Researcher: The target is translation initiation factor IF-1 from Petrotoga mobilis: MAKKDVVVMQGYIIEALPNANFKVKLDNGHEILAHISGRMRKNFIKILPGDRVTVEVSVYDLNKGRIVKREKVNKD

The starting nanobody, numbered sequentially along its chain, is: DVQLVESGGGLVQAGGSLRLSCAASGFTFSDYEMYWGRQAPGKGREWVSDIKPKSGKTYYASSVKGRFTISRDNAKNTLYLQMNNLKPEDTALYYCVKVSKGPGGKLTAVWGQGTQVTVSS

A model of the two together, with the target as the first chain:
């Protein structure tokens, strides 16, 4: 499990999908598939369309990521 | 072989400016999305700025928008990052990154070795 194999980006939740997956519009213009982190799930963090999130994007597939934080200002 | 060589880093006082360069070789530079990433001490890598190959459209992380400008010169196979109004939190190893297409539509990243930027207060 190599933490160095991700790059951190921010984006917005577009759509909630089954099995705690989400479509995310990243700040670089890409739309990716991301799942919530186990830590967020264990802490009962709810994520809704329009939320601003921080995503760890895999360096092995930039179309996939893991949502690790919901930003505290929920303006969208 | 793909090679990405960053330069232009250094020590600068807060409020100052630096221009980073990345010399690219081993691929048709104009065909590929390029971006800058950085890694601050004790932190993970973060995306900073991106430039698309065809449209040339640029994108920026919110922490640098308005202060940093990404550009490319396809004739010179060179990617640039103009960094203005630098802050201590911009201190990091800055990486040039090439986006490559792999099998099945995957997008992968190839990273250079990085150039150090240190911003003192």
């Amino acid at each position: 499990m190599a933490k160095k194999d991700v790059v951190v980006m921010q984006g917005y939740i577009i759509e909630a999908l089954p099995n705690a997956n989400f479509k995310v519009k990243l700040d670089n213009g890409h739309e990716i598939l991301a799942h919530i982190s186990g830590r967020m799930r264990k802490n009962f963090i709810k994520i809704l369309p329009g939320d601003r999130v921080t995503v760890e994007v895999s360096v092995y597939d930039l179309n996939k990521g893991r949502i690790v934080k919901r930003e505290k200002v929920n303006k969208d | 072989d793909v090679q990405l060589v960053e330069s232009g880093g250094g020590l600068v006082q807060a409020g100052g400016s630096l221009r980073l360069s990345c010399a690219a070789s081993g691929f048709t530079f104009s065909d590929y999305e390029m971006y800058w990433g950085r890694q601050a001490p004790g932190k993970g890598r973060e995306w900073v700025s991106d430039i698309k190959p065809k449209s040339g459209k640029t994108y920026y992380a919110s922490s640098v928008k308005g202060r940093f400008t990404i550009s490319r010169d396809n004739a010179k196979n060179t990617l640039y990052l103009q960094m203005n109004n630098l802050k201590p939190e911009d201190t990091a190893l800055y990486y040039c990154v090439k986006v490559s297409k792999g099998p099945g539509g995957k997008l992968t990243a190839v990273w250079g070795q990085g150039t150090q930027v240190t911003v003192s207060s």

Modeller: Every structure and binding outcome here is computed rather than measured.

Researcher: Tell me if changing the binder's Val99 to Phe compromises binding.

Modeller: Yes, predicted binding is severely compromised. Val99, in CDR3, rests against the target's Leu62, whereas the variant has no reliable placement on the target. The aromatic ring is probably too bulky for that space.

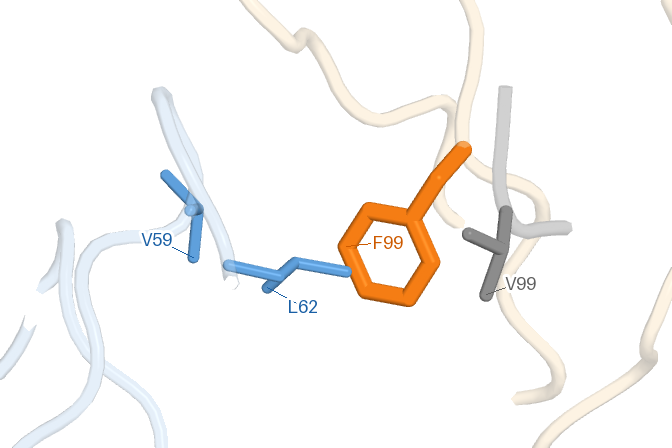
Val99 to Phe is overlaid on the template's pose near target Val59 and Leu62, with the old side chain gray, the new orange and target residues blue. The close-ups each come from a single predicted structure, whose polar contacts are dashed; some don't hold up in repeat predictions, and the text doesn't count them.

Researcher: Would Leu107 to Lys with Thr108 to Val leave the nanobody binding any differently?

Modeller: Yes, more strongly in the prediction, so this becomes the template. In CDR3, Lys107 keeps the backbone hydrogen bond and packing with target Leu62, though the loop loses its contacts with target Asn63. Val108 settles against target Tyr60, which threonine only grazed, and binder Ala109 gains packing against target Val59. Exchanging a hydroxyl for a methyl may suit that aromatic neighbour, but this variant cannot separate the replacements.

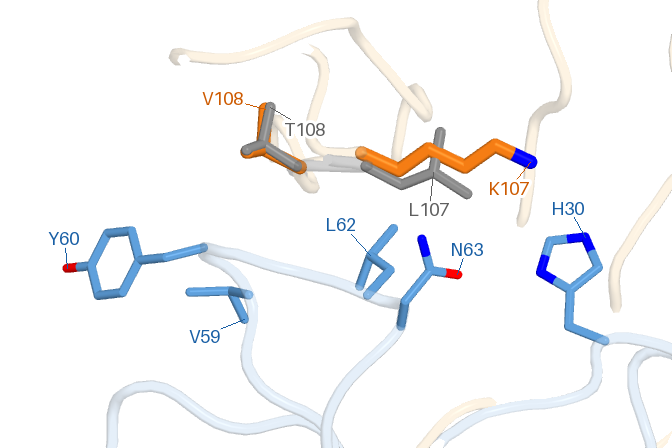
Leu107 to Lys and Thr108 to Val are shown with target Val59, Tyr60, Leu62 and Asn63.

Researcher: Can you tell me whether Tyr59 to Met with Val108 to Ala improves or worsens binding?

Modeller: It greatly worsens predicted binding. The template's Tyr59, in CDR2, lies against target Asn28 and Gly29, and Val108 against target Tyr60. With both side chains smaller, no dependable complex emerges. Lost packing at either site could be responsible.

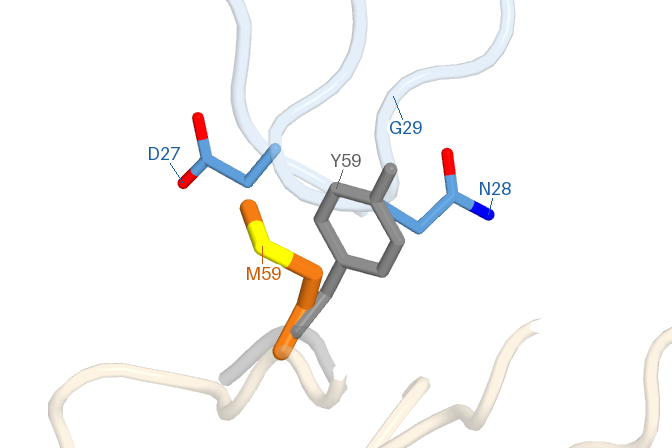
Tyr59 to Met is shown beside target Asp27, Asn28 and Gly29.

Researcher: Does Glu33 to Asp with Asp50 to Glu compromise recognition of the target?

Modeller: No, predicted recognition is essentially unaffected, and the template stays. Shortening CDR1's Glu33 loses its hydrogen bond to target His30. In CDR2, Glu50 adds a hydrogen bond to target Asn28, while Lys52 loses one to that residue's backbone. The gains and losses may offset each other.

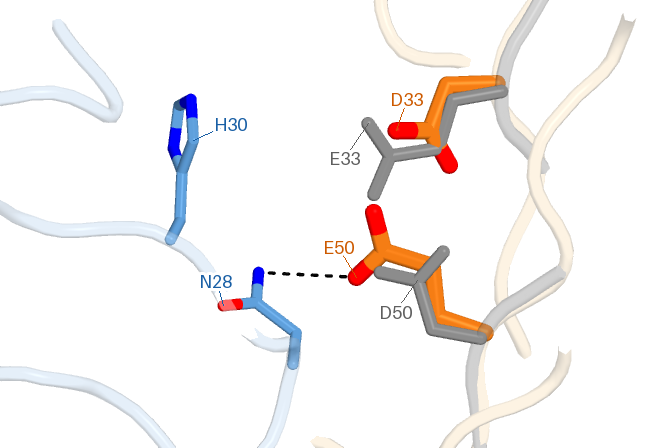
Glu33 to Asp and Asp50 to Glu appear with target Asn28 and His30.

Researcher: Tell me if Tyr35 to Leu with Tyr59 to Asn compromises binding.

Modeller: Yes, modelled binding weakens. In CDR1, Leu35 loses tyrosine's faint contact with target Val7. Asn59 hydrogen-bonds to the backbone of target Asn28 but no longer covers Gly29. Binder Asp50 trades packing for a hydrogen bond to Asn28, while binder Glu33 and Lys52 lose bonds to target His30 and Asn28, respectively. The new bonds apparently fail to compensate.

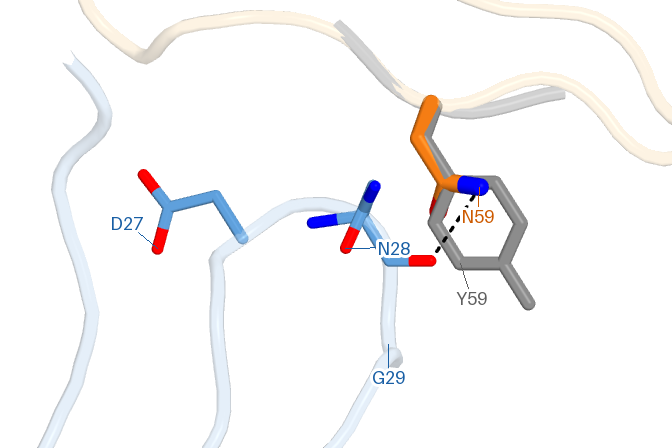
Tyr59 to Asn is shown beside target Asp27, Asn28 and Gly29.

Researcher: Would Glu33 to Tyr with Lys107 to Leu bind any differently from the template?

Modeller: Yes, far more weakly, by prediction. Glu33 bonds to target His30 and Lys107 to the backbone of target Leu62, but the variant's position is uncertain. Since the starting design accommodates Leu107, the bulky Tyr33 is the likelier culprit, though it is not isolated.

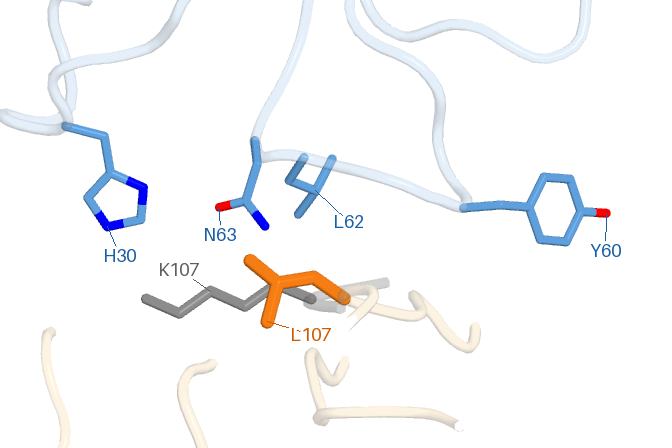
Lys107 to Leu appears with target Tyr60, Leu62 and Asn63.

Researcher: Can you tell me whether Asp50 to Thr improves or worsens binding?

Modeller: It improves predicted binding, giving a new template. Asp50 sits against target Asn28, whereas threonine only brushes it, and binder Lys52 loses its bond to the Asn28 backbone. These contacts don't explain the gain. A neutral side chain may simply cost less to shield from water.

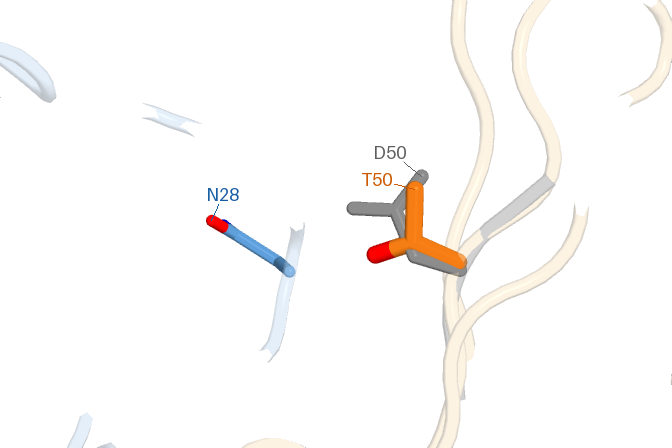
Asp50 to Thr is shown next to target Asn28.

Researcher: Does Glu33 to His compromise recognition?

Modeller: Yes, predicted recognition suffers badly. Glutamate hydrogen-bonds to target His30, and with histidine there is no trustworthy bound arrangement. A ring probably cannot reproduce the reach and charge of the flexible acid.

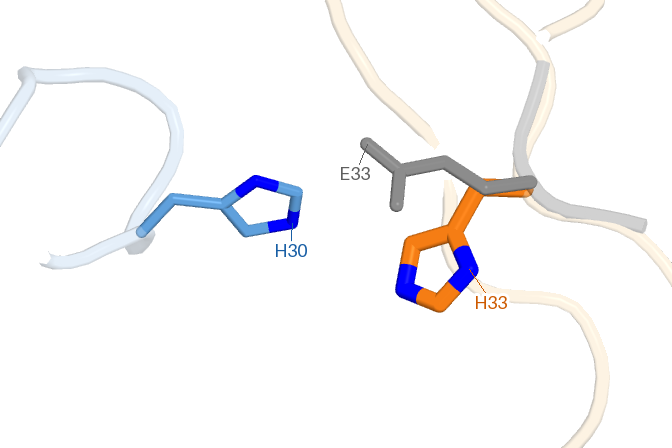
Glu33 to His is overlaid on the template's pose beside target His30.

Researcher: Tell me if Val99 to Ile compromises binding.

Modeller: Yes, computed binding falls sharply. Both side chains meet target Leu62, so the contacts offer no explanation. Together with the phenylalanine result, this suggests a space too tight for even an extra carbon.

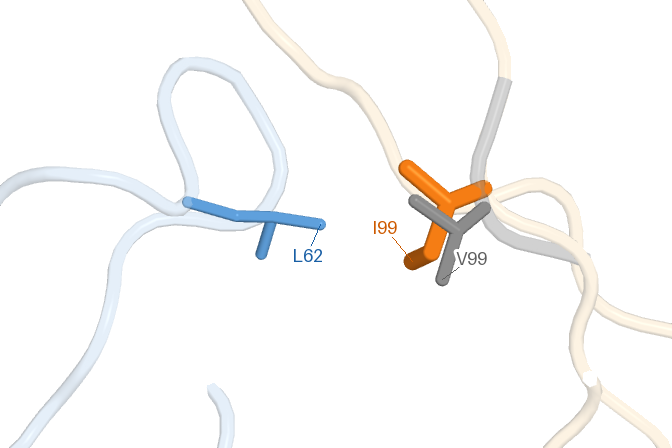
Val99 to Ile is shown against target Leu62.

Researcher: Would Tyr59 to Ile with Val108 to Leu bind any differently?

Modeller: Yes, it is expected to bind much more weakly. Ile59 retains target Asn28 but loses Gly29. Leu108 still meets target Tyr60, while binder Lys107 gains contact with target Asn63 and binder Ala109 loses its packing against target Val59. The longer leucine may displace CDR3, although either replacement could contribute.

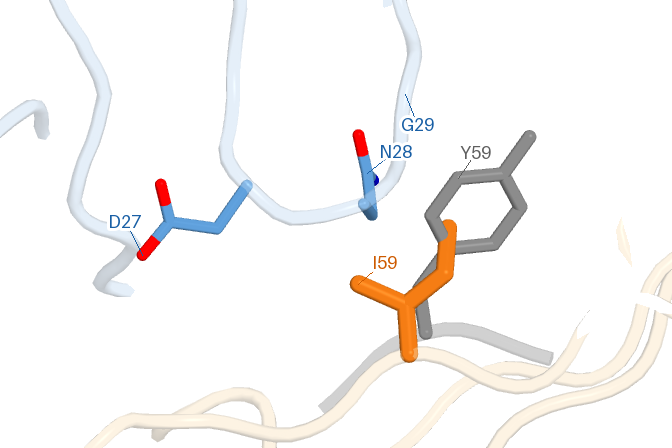
Tyr59 to Ile appears beside target Asp27, Asn28 and Gly29.

Researcher: Can you tell me whether Lys106 to Glu improves or worsens binding?

Modeller: It worsens predicted binding by a wide margin. This CDR3 position lies against target Asp61 with either side chain. The replacement puts a negative charge beside that acid, so repulsion is a plausible cause.

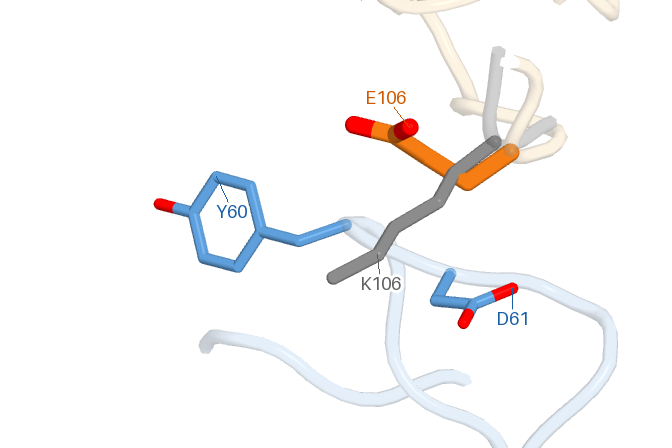
Lys106 to Glu is shown with target Tyr60 and Asp61.

Researcher: Does Glu33 to Asp, on its own, compromise recognition?

Modeller: Yes, modelled recognition is compromised. Aspartate keeps the charge but seems too short, reducing the hydrogen bond with target His30 to a glancing contact. The earlier neutral variant also carried Glu50, which may have masked this cost.

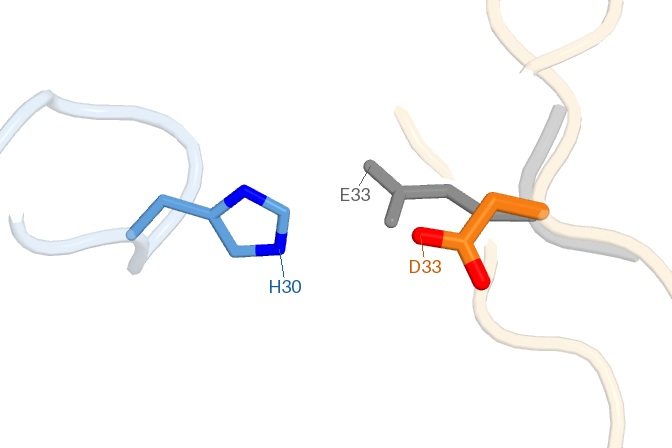
Glu33 to Asp is shown beside target His30.

Researcher: Tell me if Tyr35 to Trp compromises binding.

Modeller: It doesn't; it strengthens predicted binding, and the variant becomes the template. Tyrosine scarcely reaches target Val7, whereas tryptophan nestles against Val7, Met9 and Leu62. Its larger ring appears to fill a hydrophobic gap between the target's strand and loop.

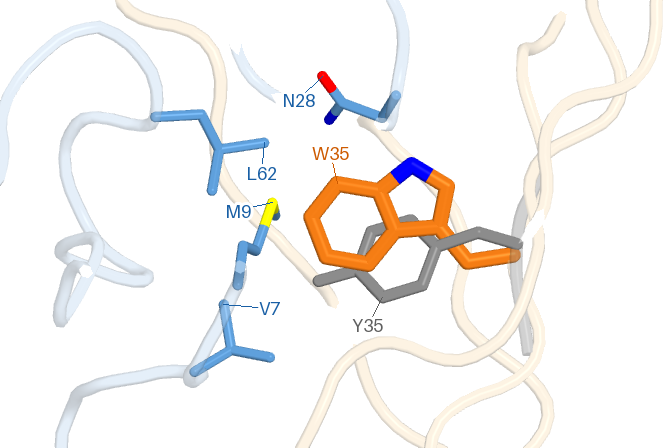
Tyr35 to Trp appears among target Val7, Met9, Asn28 and Leu62.

Researcher: Would Trp35 to Tyr with Lys52 to Gln bind any differently from the template?

Modeller: No, essentially no differently in the prediction, so the template stays. Tyr35 only skims target Val7 and Leu62, and Gln52 gives up lysine's hydrogen bond to target His30, while binder Glu33 gains packing there. Since Tyr35 alone is less favorable, glutamine may be compensating.

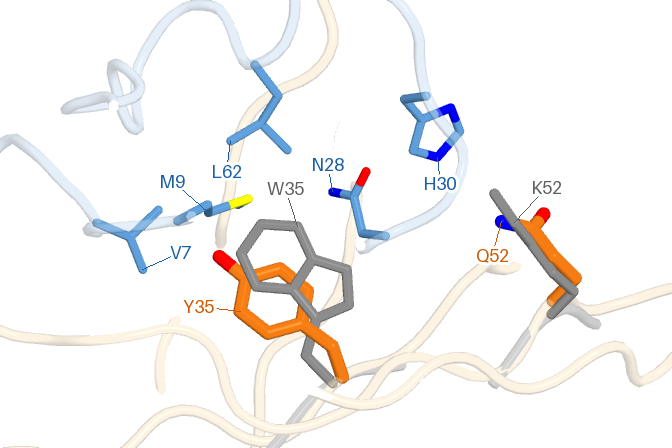
Trp35 to Tyr and Lys52 to Gln appear with target Val7, Met9, His30 and Leu62.

Researcher: Can you tell me whether Tyr59 to Leu improves or worsens binding?

Modeller: Neither; the prediction looks neutral, and the template keeps tyrosine. Leucine holds contact with target Asn28 while losing Gly29. Neither the aromatic ring nor the Gly29 contact therefore seems essential.

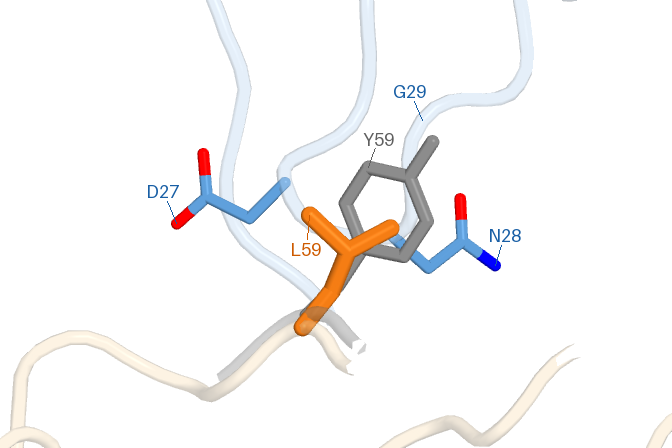
Tyr59 to Leu is shown beside target Asp27, Asn28 and Gly29.

Researcher: Does Trp35 to Tyr with Lys107 to Leu compromise recognition?

Modeller: Yes, computed recognition declines. Tyr35 surrenders the close fit against target Val7, Met9 and Leu62. Leu107 preserves the backbone bond and packing with Leu62 and adds contact with target Asn63. Losing tryptophan could explain the decline by itself, so this says little about lysine.

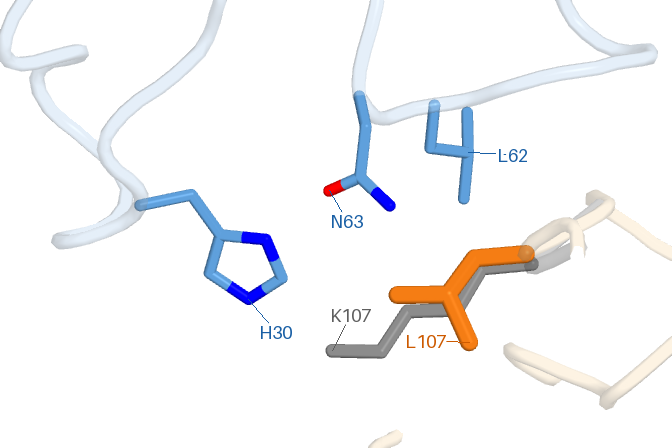
Lys107 to Leu is shown with target His30, Leu62 and Asn63.

Researcher: Tell me if Val108 to Thr compromises binding.

Modeller: Yes, predicted binding drops steeply. Valine leans on target Tyr60, while the threonine variant cannot be placed with confidence. Their shapes are similar, which points to a need for nonpolar surface here and suggests Val108 contributed to the earlier paired gain.

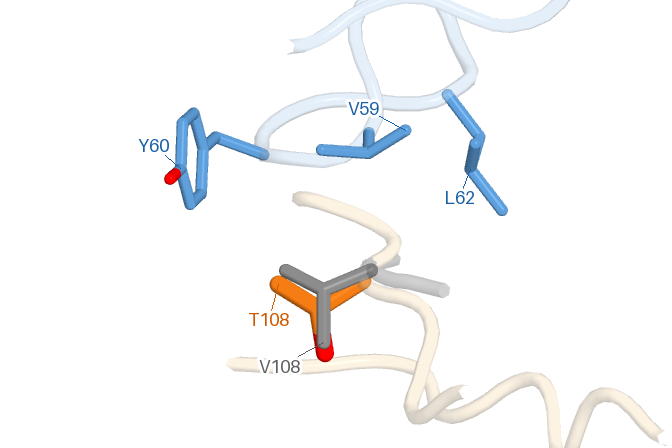
Val108 to Thr is overlaid on the template's pose near target Val59, Tyr60 and Leu62.

Researcher: Would Ala109 to Gly leave the nanobody binding any differently?

Modeller: Yes, more weakly as modelled. Glycine keeps the backbone hydrogen bond with target Val59 but loses alanine's packing against Val59 and Leu62. The missing methyl probably matters, and glycine may also loosen CDR3.

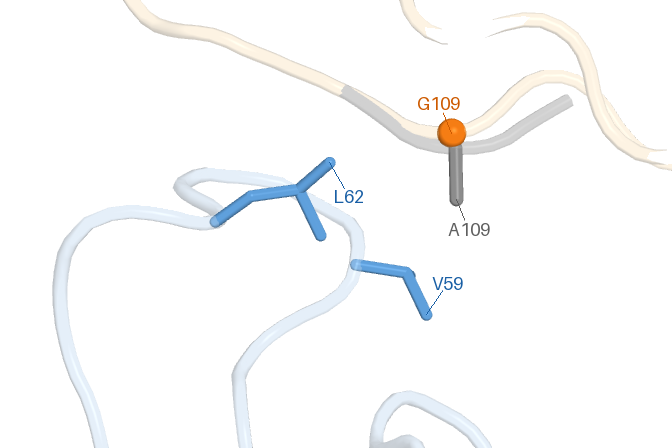
Ala109 to Gly appears beside target Val59 and Leu62.

Researcher: Which design comes out best overall?

Modeller: The template carrying Tyr35 to Trp, Asp50 to Thr, Leu107 to Lys and Thr108 to Val. It is predicted to bind far better than the start, with a confidently modelled interface.

Its sequence is: DVQLVESGGGLVQAGGSLRLSCAASGFTFSDYEMWWGRQAPGKGREWVSTIKPKSGKTYYASSVKGRFTISRDNAKNTLYLQMNNLKPEDTALYYCVKVSKGPGGKKVAVWGQGTQVTVSS

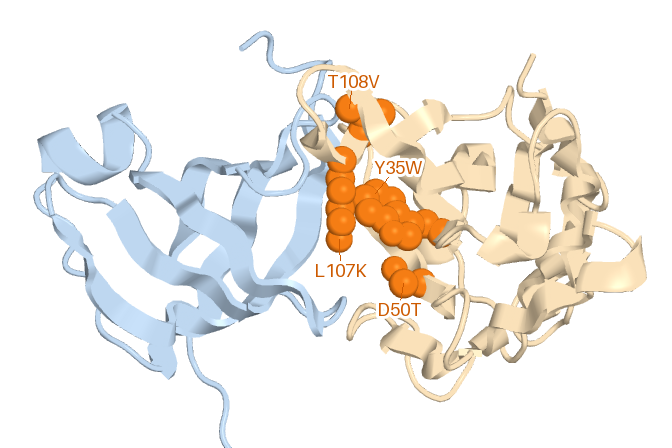
The final complex shows the target in pale blue and the binder in pale orange, with side chains that differ from the start as orange spheres.

Researcher: What does this target want from a binder?

Modeller: The predictions favor backbone pairing surrounded by closely fitted nonpolar side chains. The binder's framework Arg45 and Trp47 pair with target Val8, while its Lys107 and Ala109 pair with target Leu62 and Val59. Framework Ser62 and Trp111 add contacts with target Gln10 and Val7, though no variant probes the framework.

On the binder, the favored packing comes from a large tryptophan at 35, compact valines at 99 and 108, and alanine at 109. The preferred polar residues are glutamate at 33, long enough to reach target His30, neutral threonine at 50, and lysine at 106 beside target Asp61. Binder position 59 accepts tyrosine or leucine.

The predictions argue against enlarging Val99, making Val108 polar, trimming Ala109, placing an acid at 106, or exchanging Glu33 for a shorter acid or a ring.